# Binding a strand and a flexible-looking tail: a nanobody against a GIY-YIG domain

The site on this bacterial GIY-YIG domain-containing protein posed a mixed chemical problem. It combined an exposed strand, where backbone hydrogen-bonding groups lay among charged and greasy side chains, with a glycine-containing tail that ended in hydrophobic residues. One nanobody had to accommodate both.

Target sequence: MSVFTTYILQSLKDDKFYIGSTDNFDKRLNKHNKGYSRYTKNRGPFKVVYKELFNTRSEAKKREYYLKSLKSRKAIIKLITQNGGFV

Starting nanobody: QVQLVESGGGLVQAGGSLRLSCAASERSFVIHAMGWFRQAPGKEREFVAAIYLVTGRTDYADSVKGRFTISRDNNKNTISLQMNSLKPEDTAVYYCAAEDSYYYRGTRISRIHWGQGTQVTVSS

Backbone model:
Amino acid sequence: MSVFTTYILQSLKDDKFYIGSTDNFDKRLNKHNKGYSRYTKNRGPFKVVYKELFNTRSEAKKREYYLKSLKSRKAIIKLITQNGGFV
Amino acid sequence: QVQLVESGGGLVQAGGSLRLSCAASERSFVIHAMGWFRQAPGKEREFVAAIYLVTGRTDYADSVKGRFTISRDNNKNTISLQMNSLKPEDTAVYYCAAEDSYYYRGTRISRIHWGQGTQVTVSS
């Protein structure tokens, strides 16, 4: 069964967010960090700030479009700042 | 896998100081929080300090408040623990920990990754 990933990257250079989806997240992230992606060329390196797995490409694409529709840095920050931790 | 590398442990006299460091060597995981736990011989591993990497919020065990300070390096998954006014009771193996999280079809999944540990020994 294939796994499809919707993700948000943050540039360590300019702090901007980049949203995408892929069927091979490790390969896609490496491509972005090496500057091979036209959209993110010269804006790396990146850290991953959101990662969501789905069973189908359609689900992952739908999530990607939703995240892109937010069009708000504040909304993205709220989504990615969730309570976790050790206590 | 997230790989955590601790450094800075050692032997120190009571009242002394040590600074521990931990670096996470992974780009593909969402590291939400990092922190320190410790384990003395014959005891359970216990929480020491944590920092939440997005907000910068910190938490400390009561036993170390005011003596230990956790901090992080901006733009890096590296944290430090400044340990001042050390007591023999602080003697333990100190483990770096990192919480990674992701979502599976709307459900948040998180895991804790552990370092190999660094020995801190505080002599009387």
């Amino acid at each position: 069964m294939s796994v499809f990933t919707t993700y948000i990257l943050q540039s360590l250079k300019d702090d901007k967010f980049y949203i995408g989806s892929t069927d091979n997240f490790d390969k896609r992230l490496n491509k972005h960090n090496k500057g091979y992606s036209r959209y993110t060329k010269n804006r790396g390196p990146f850290k991953v700030v959101y990662k969501e797995l789905f069973n189908t490409r359609s689900e992952a694409k739908k999530r990607e479009y939703y995240l892109k529709s937010l069009k708000s840095r504040k909304a993205i920050i709220k989504l990615i700042t969730q309570n976790g931790g050790f206590v | 896998q997230v790989q955590l590398v601790e450094s800075g442990g050692g032997l120190v006299q009571a009242g002394g100081s040590l600074r521990l460091s931990c670096a996470a060597s992974e780009r593909s995981f969402v590291i939400h929080a990092m922190g320190w736990f410790r384990q003395a011989p014959g005891k359970e591993r216990e929480f020491v300090a944590a920092i939440y990497l997005v907000t910068g919020r910190t938490d400390y065990a009561d036993s170390v408040k005011g003596r230990f300070t956790i901090s992080r390096d901006n733009n890096k998954n590296t944290i430090s623990l400044q340990m001042n006014s050390l007591k023999p009771e602080d003697t333990a193996v100190y483990y770096c920990a990192a919480e990674d999280s992701y979502y599976y079809r709307g459900t948040r999944i998180s895991r804790i990754h552990w370092g190999q540990g660094t020995q801190v020994t505080v002599s009387s």

Numbering runs sequentially along each chain, without an antibody scheme. Target residues are labelled as such, and all others belong to the nanobody. Every structure and outcome here was computed, not measured in a laboratory.

At the start, CDR3 paired with the strand at target K51 and L53, CDR1 lay beside it, and A33, F37, A50, A97, E99 and I112 surrounded target F86 in the tail. Each mutant was made from the baseline, the best design up to that point.

## Mutant 1

Against the starting baseline, S28W/V30Q/A97M likely lost heavily on binding. S28 had hydrogen-bonded to target D26 and K51, V30 had packed against target V48, V49 and Y50, and A97 had touched target F86. No reliable pose emerged, so crowding by the larger side chains was only a guess.

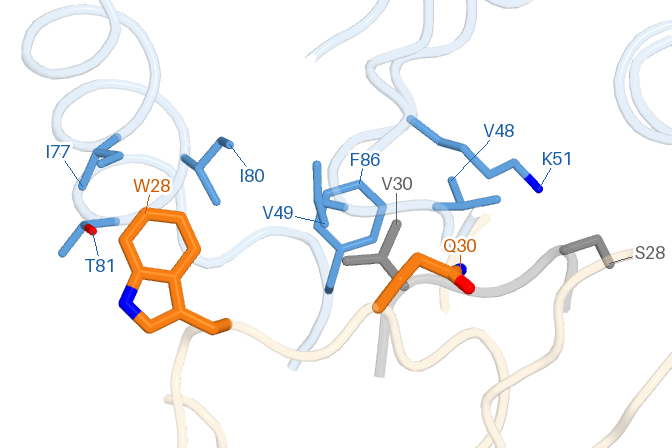
V30Q and S28W near target V48, V49 and K51, with old side chains gray, new ones orange and target residues blue. In every panel, a dashed line is a polar contact in that particular model; some don't hold up in repeat predictions, and the text doesn't count them.

## Mutant 2

Our model estimated that Y52Q/E99K/S101R boosted binding, and this became the baseline. In CDR3, S101 had made no lasting contact, whereas arginine reached the backbone of target I80 and Q82, plausibly because its long side chain suited exposed carbonyls. K99 still packed on target F86 but lost the hydrogen bond to target G85, which Q52 only grazed. No mutation could be credited separately.

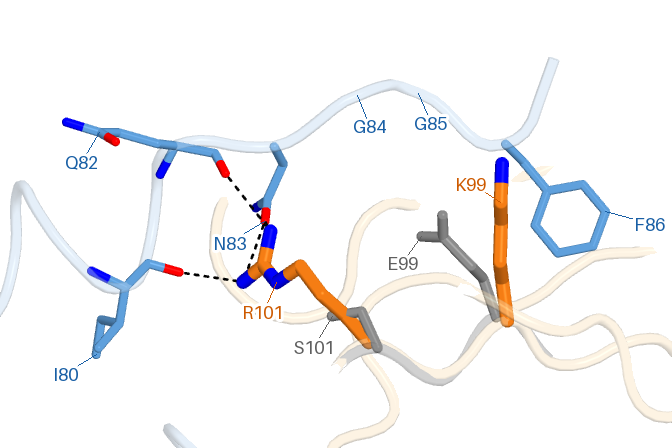
E99K and S101R beside target I80, Q82, G85 and F86.

## Mutant 3

After Y103K/Y104I/R108L, predicted affinity was much lower. The two CDR3 tyrosines had lain along the target strand, with Y103 pairing backbone to backbone. Neither replacement held a contact, and the nanobody shifted, with L108 now pairing with target V49 and K51. The rings may have helped set the strand's register.

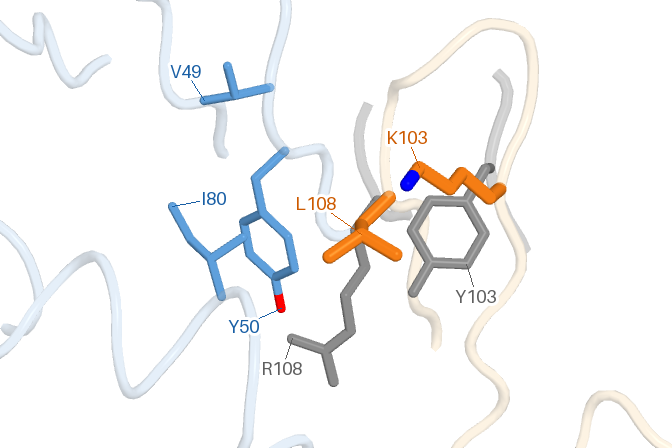
R108L and Y103K near target V49 and Y50, with the old binder laid onto the new pose.

## Mutant 4

Against the baseline, K99T/R101D/Y104F likely lost by a wide margin, and no dependable pose was found. Aspartate could not donate R101's hydrogen bonds, phenylalanine lacked the hydroxyl available for bonding to target N55, and threonine had less reach toward target F86. Any of these could have contributed.

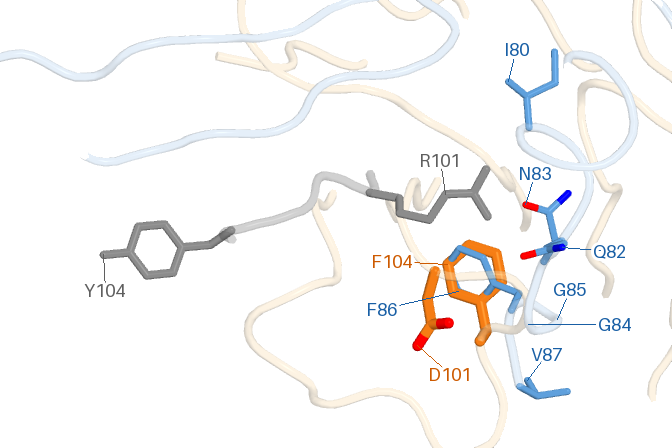
R101D and Y104F near target I80, Q82 and N83, with the mutant laid onto the earlier pose.

## Mutant 5

The model estimated that S28T/V54L/Y102E diminished binding. T28 lost the hydrogen bond to target D26, while L54 in CDR2 added target I80 to its contact with target T81. E102 still packed on target K51 and L53, although a charge beside that leucine may have been costly.

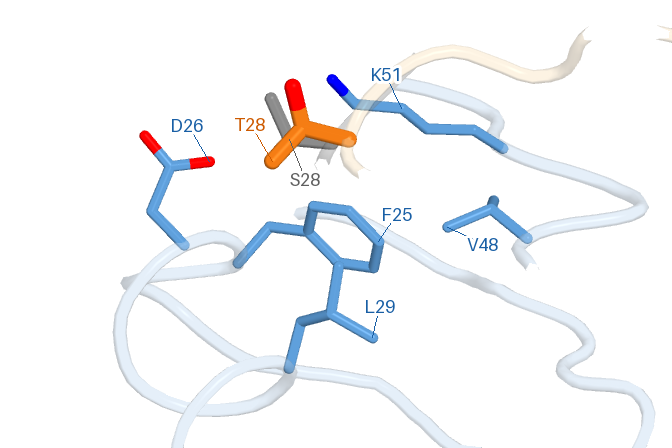
S28T beside target F25, D26 and K51.

## Mutant 6

After F29Y/M34I/R101L, expected affinity was lower. Positions 29 and 34 remained marginal to the interface. L101 packed on target N83 but could not make arginine's hydrogen bonds to the target backbone, the most visible explanation.

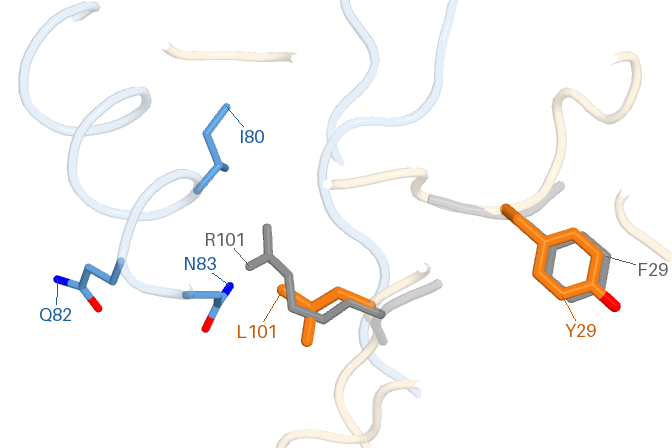
R101L and F29Y, with target I80, Q82 and N83.

## Mutant 7

Against the baseline, Y102V likely tied on binding and was not kept. Valine packed on target K51 and L53 just as tyrosine had, suggesting that the ring was dispensable here.

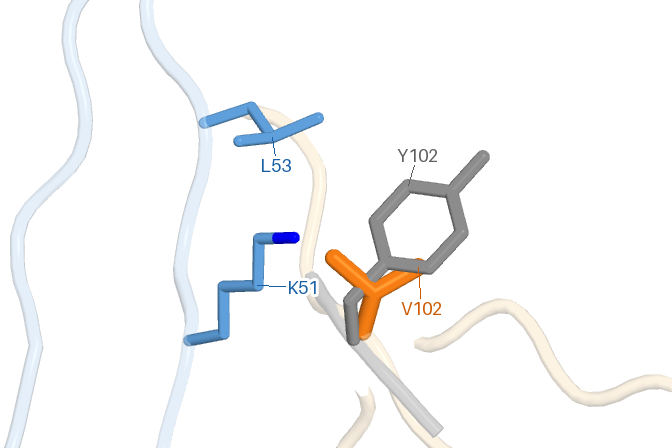
Y102V against target K51 and L53.

## Mutant 8

The model estimated that H32F/V54L/Y102V strengthened binding, and all three were carried forward. In CDR1, F32 packed on target G84, which histidine had only brushed; a glycine leaves room for a ring to approach the backbone. L54 extended from target T81 to target V49 and I80, while V102 kept its contacts. Since Y102V alone had been neutral, the added hydrophobic packing was the likelier cause.

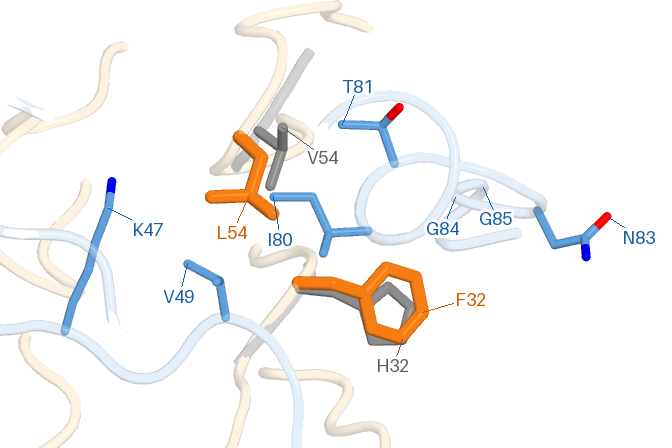
H32F and V54L near target V49, I80, T81 and G84.

## Mutant 9

After R101E/V102R/R108Q, predicted affinity was far lower, with no trustworthy pose. Both arginines had hydrogen-bonded to the target backbone, R101 at target I80 and Q82, and R108 at target N83. Glutamate would be a poor partner for carbonyls, and R102 may have been repelled by target K51.

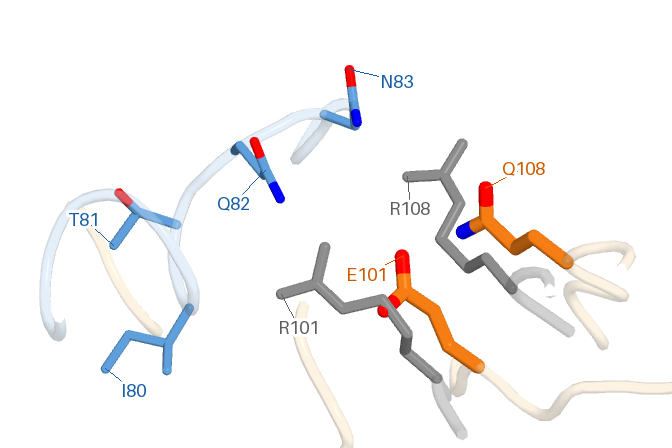
R101E and R108Q near target I80, Q82 and N83, with the mutant laid onto the earlier pose.

## Mutant 10

Against the baseline, S110N likely won on binding, and it was kept. Neither residue at this CDR3 position made steady contact with the target. Elsewhere, Q52 exchanged a hydrogen bond to target G84 for packing on target G85, but the contacts did not really explain the gain.

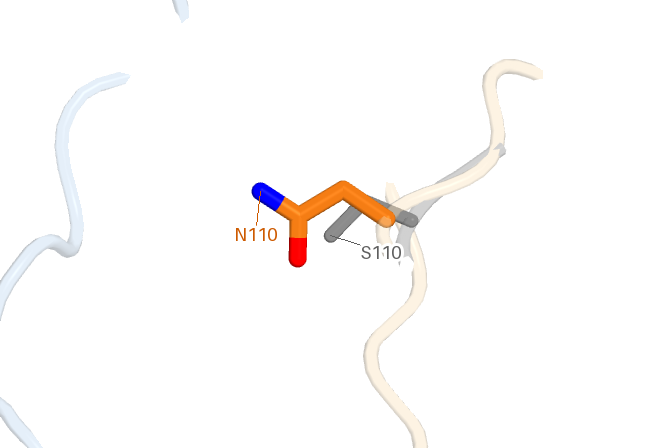
S110N, with no target residue close enough to be drawn.

## Mutant 11

The model estimated that Q52K/Y103F/G106S sharply diminished binding. F103 preserved the strand pairing, and S106 kept the backbone hydrogen bond to target E52. K52, however, no longer packed on target G84 and G85, and R108 lost its packing on target N83. A looser hold on the tail was one possible cause.

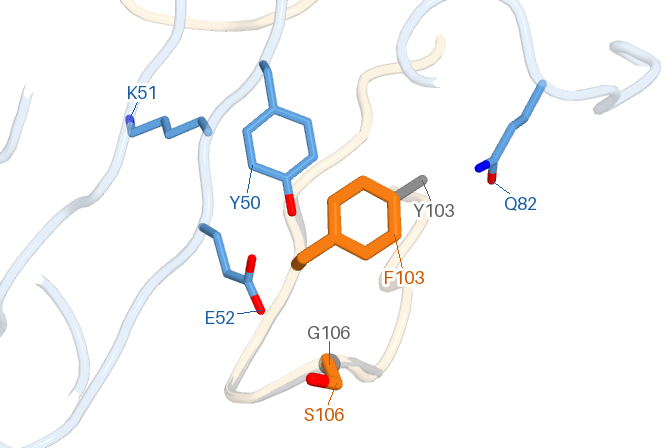
Y103F and G106S beside target Y50, K51 and E52.

## Mutant 12

After V30I, expected affinity was much lower. Isoleucine retained valine's contacts with target V48, V49 and Y50 and added target K51. No lost contact accounted for the drop, so I inferred that the space against the strand was too tight for an extra carbon.

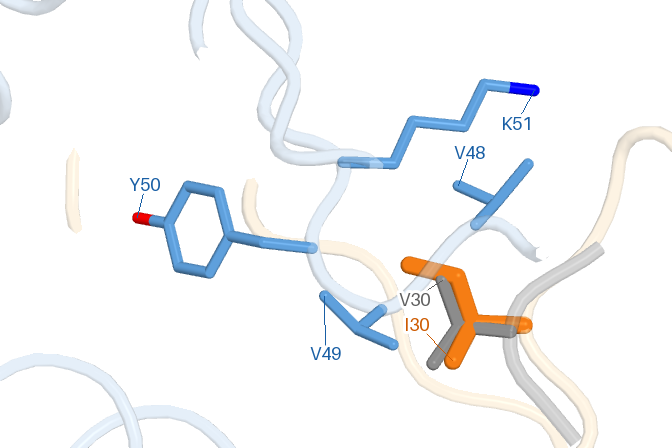
V30I against target V48, V49, Y50 and K51.

## Mutant 13

Against the baseline, R105L likely lost heavily. Leucine kept both the backbone pairing with target L53 and the packing on target F54, but the salt bridge to target E59 disappeared. This single mutation made a strong case for that charge pair at the end of the strand.

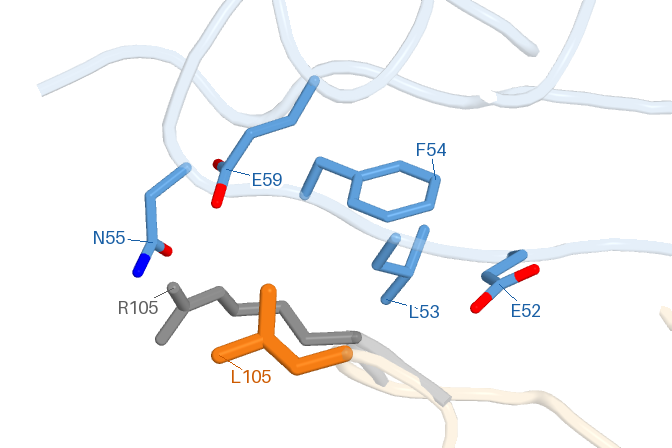
R105L near target L53, F54 and E59.

## Mutant 14

The model estimated that L54I/A97F/Y103F weakened binding. I54 lost target I80, while F103 again kept its contacts. F97 touched target V87 instead of F86, and A33 and F37 also lost target F86, as though the new ring had pushed it out of its pocket.

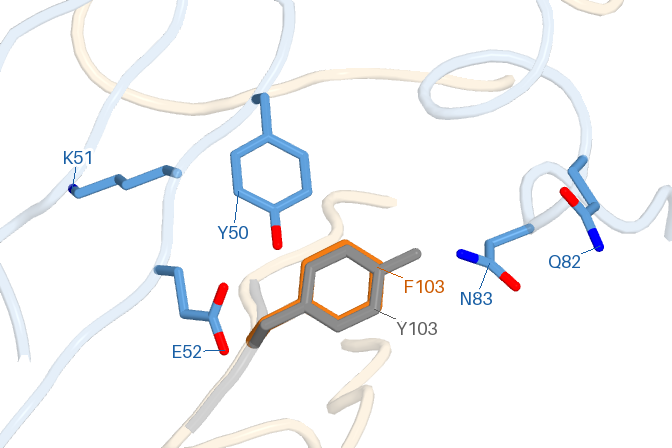
Y103F beside target Y50, K51, E52 and Q82.

## Mutant 15

After S28T/T55V/K99L, predicted affinity was lower. T28 and V55 preserved their predecessors' contacts. L99 packed on target G85 and F86 but could not make the hydrogen bond that K99 by then formed with the target F86 backbone. Q52 also lost both target glycines, suggesting a less well-seated tail.

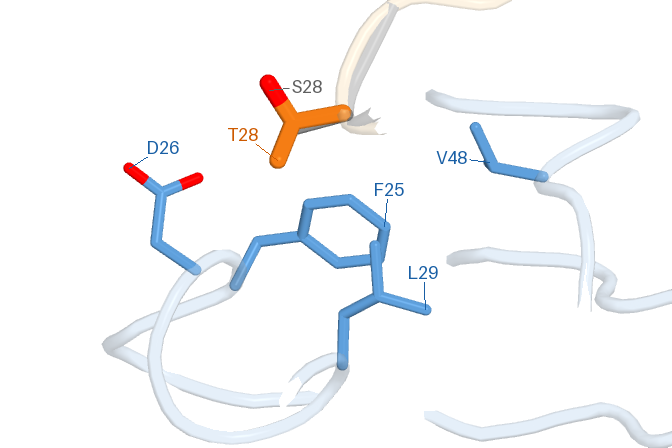
S28T near target F25, D26 and L29.

## Mutant 16

Against the baseline, A33T/K99W/R101T likely lost by a large margin. T33 gained a hydrogen bond to the target F86 backbone, but W99 moved to target V87, and T101 lost arginine's bonds, by then to target Q82 and N83. F37 and Q52 shed their earlier tail contacts too, perhaps because the pocket was overfilled.

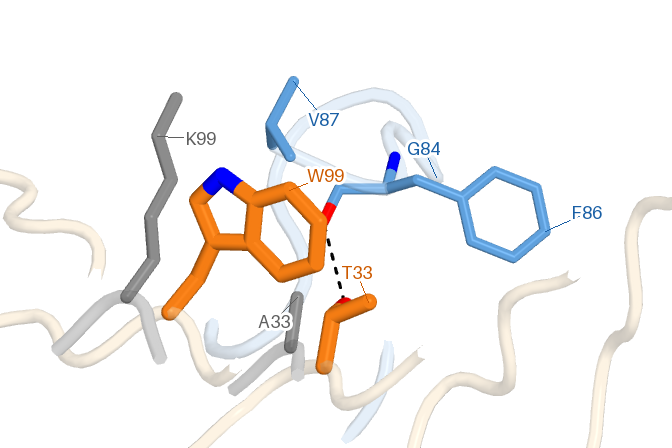
A33T and K99W near target G84, F86 and V87.

## Mutant 17

The model estimated that A98G/K99R/R105V greatly diminished binding. Position 98 stayed peripheral, and R99 packed on target F86 without lysine's hydrogen bond. V105 kept the backbone pairing but lost target F54 and the salt bridge to target E59, consistent with the result for R105L.

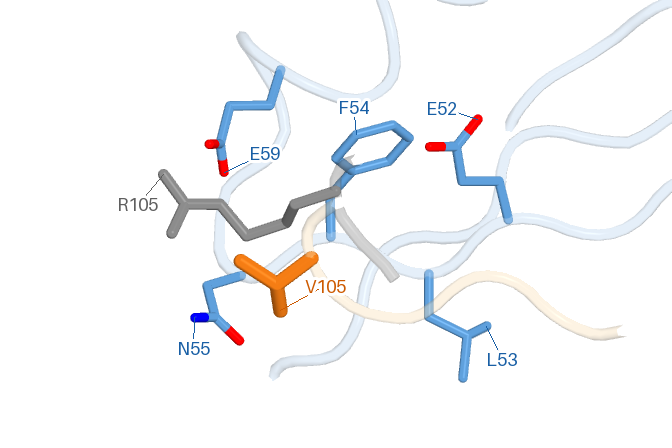
R105V near target L53, F54 and E59.

## Mutant 18

After M34F/Q52E/R101A, expected affinity was far lower. F34 hardly reached target F86, much like methionine. E52 gave up packing on target G84 and G85, and A101 could not hydrogen-bond to target Q82 and N83. Together these changes probably loosened the tail.

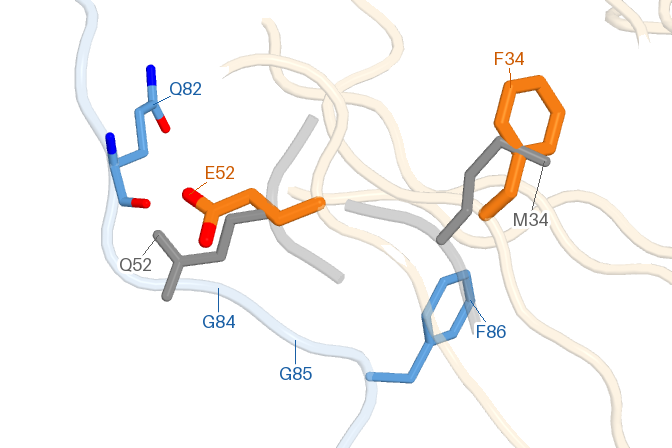
Q52E and M34F near target Q82, G84, G85 and F86.

## Mutant 19

Against the baseline, Y104D likely lost heavily. Tyrosine had packed on target L53 and N55 and hydrogen-bonded to the latter. Aspartate made no stable contact, and the pose shifted, costing contacts as distant as S28 with target F25. The tyrosine apparently helped position the whole nanobody.

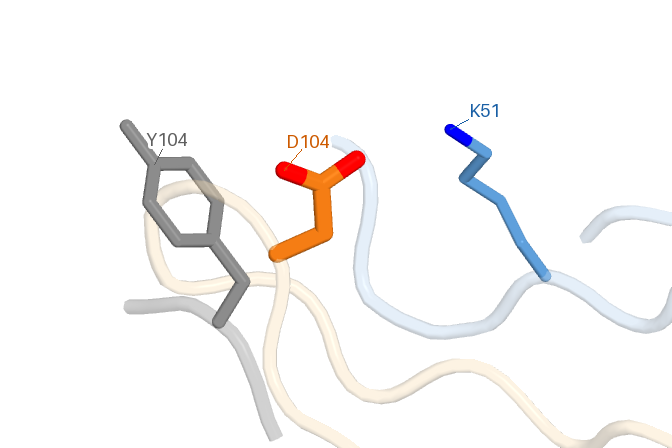
Y104D and target K51, with the old binder laid onto the new pose.

## What this target wants

The best design was mutant 10, carrying H32F/Y52Q/V54L/E99K/S101R/Y102V/S110N. It had a confidently modelled interface and was predicted to bind far better than the starting nanobody.

Final sequence: QVQLVESGGGLVQAGGSLRLSCAASERSFVIFAMGWFRQAPGKEREFVAAIQLLTGRTDYADSVKGRFTISRDNNKNTISLQMNSLKPEDTAVYYCAAKDRVYYRGTRINRIHWGQGTQVTVSS

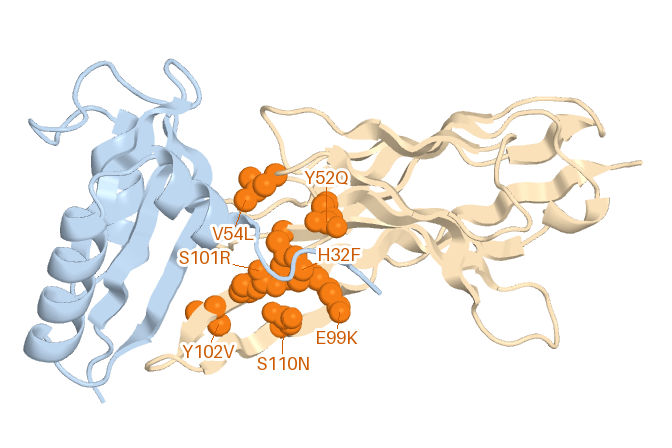
The final complex, with the target pale blue, the binder pale orange and side chains that differ from the start as orange spheres.

Along the strand, the predictions favored backbone pairing through Y103 and R105, a tyrosine at 104 over target L53 and N55, and a positive charge at 105 for target E59. Position 30 preferred valine to the slightly larger isoleucine, while 102 accepted either valine or tyrosine.

Around the tail, they favored an open pocket for target F86, lined by A33, F37, A50 and A97, with K99 and R101 donating hydrogen bonds to the target backbone. F32 and Q52 covered the target glycines, and L54 met target I80 and T81. These preferences were less certain because the mutations came in groups, and the benefit of N110 remained unexplained.

The predictions argued against extra bulk at 30 or in the pocket, aspartate at 104, and giving up the arginines at 101 and 105.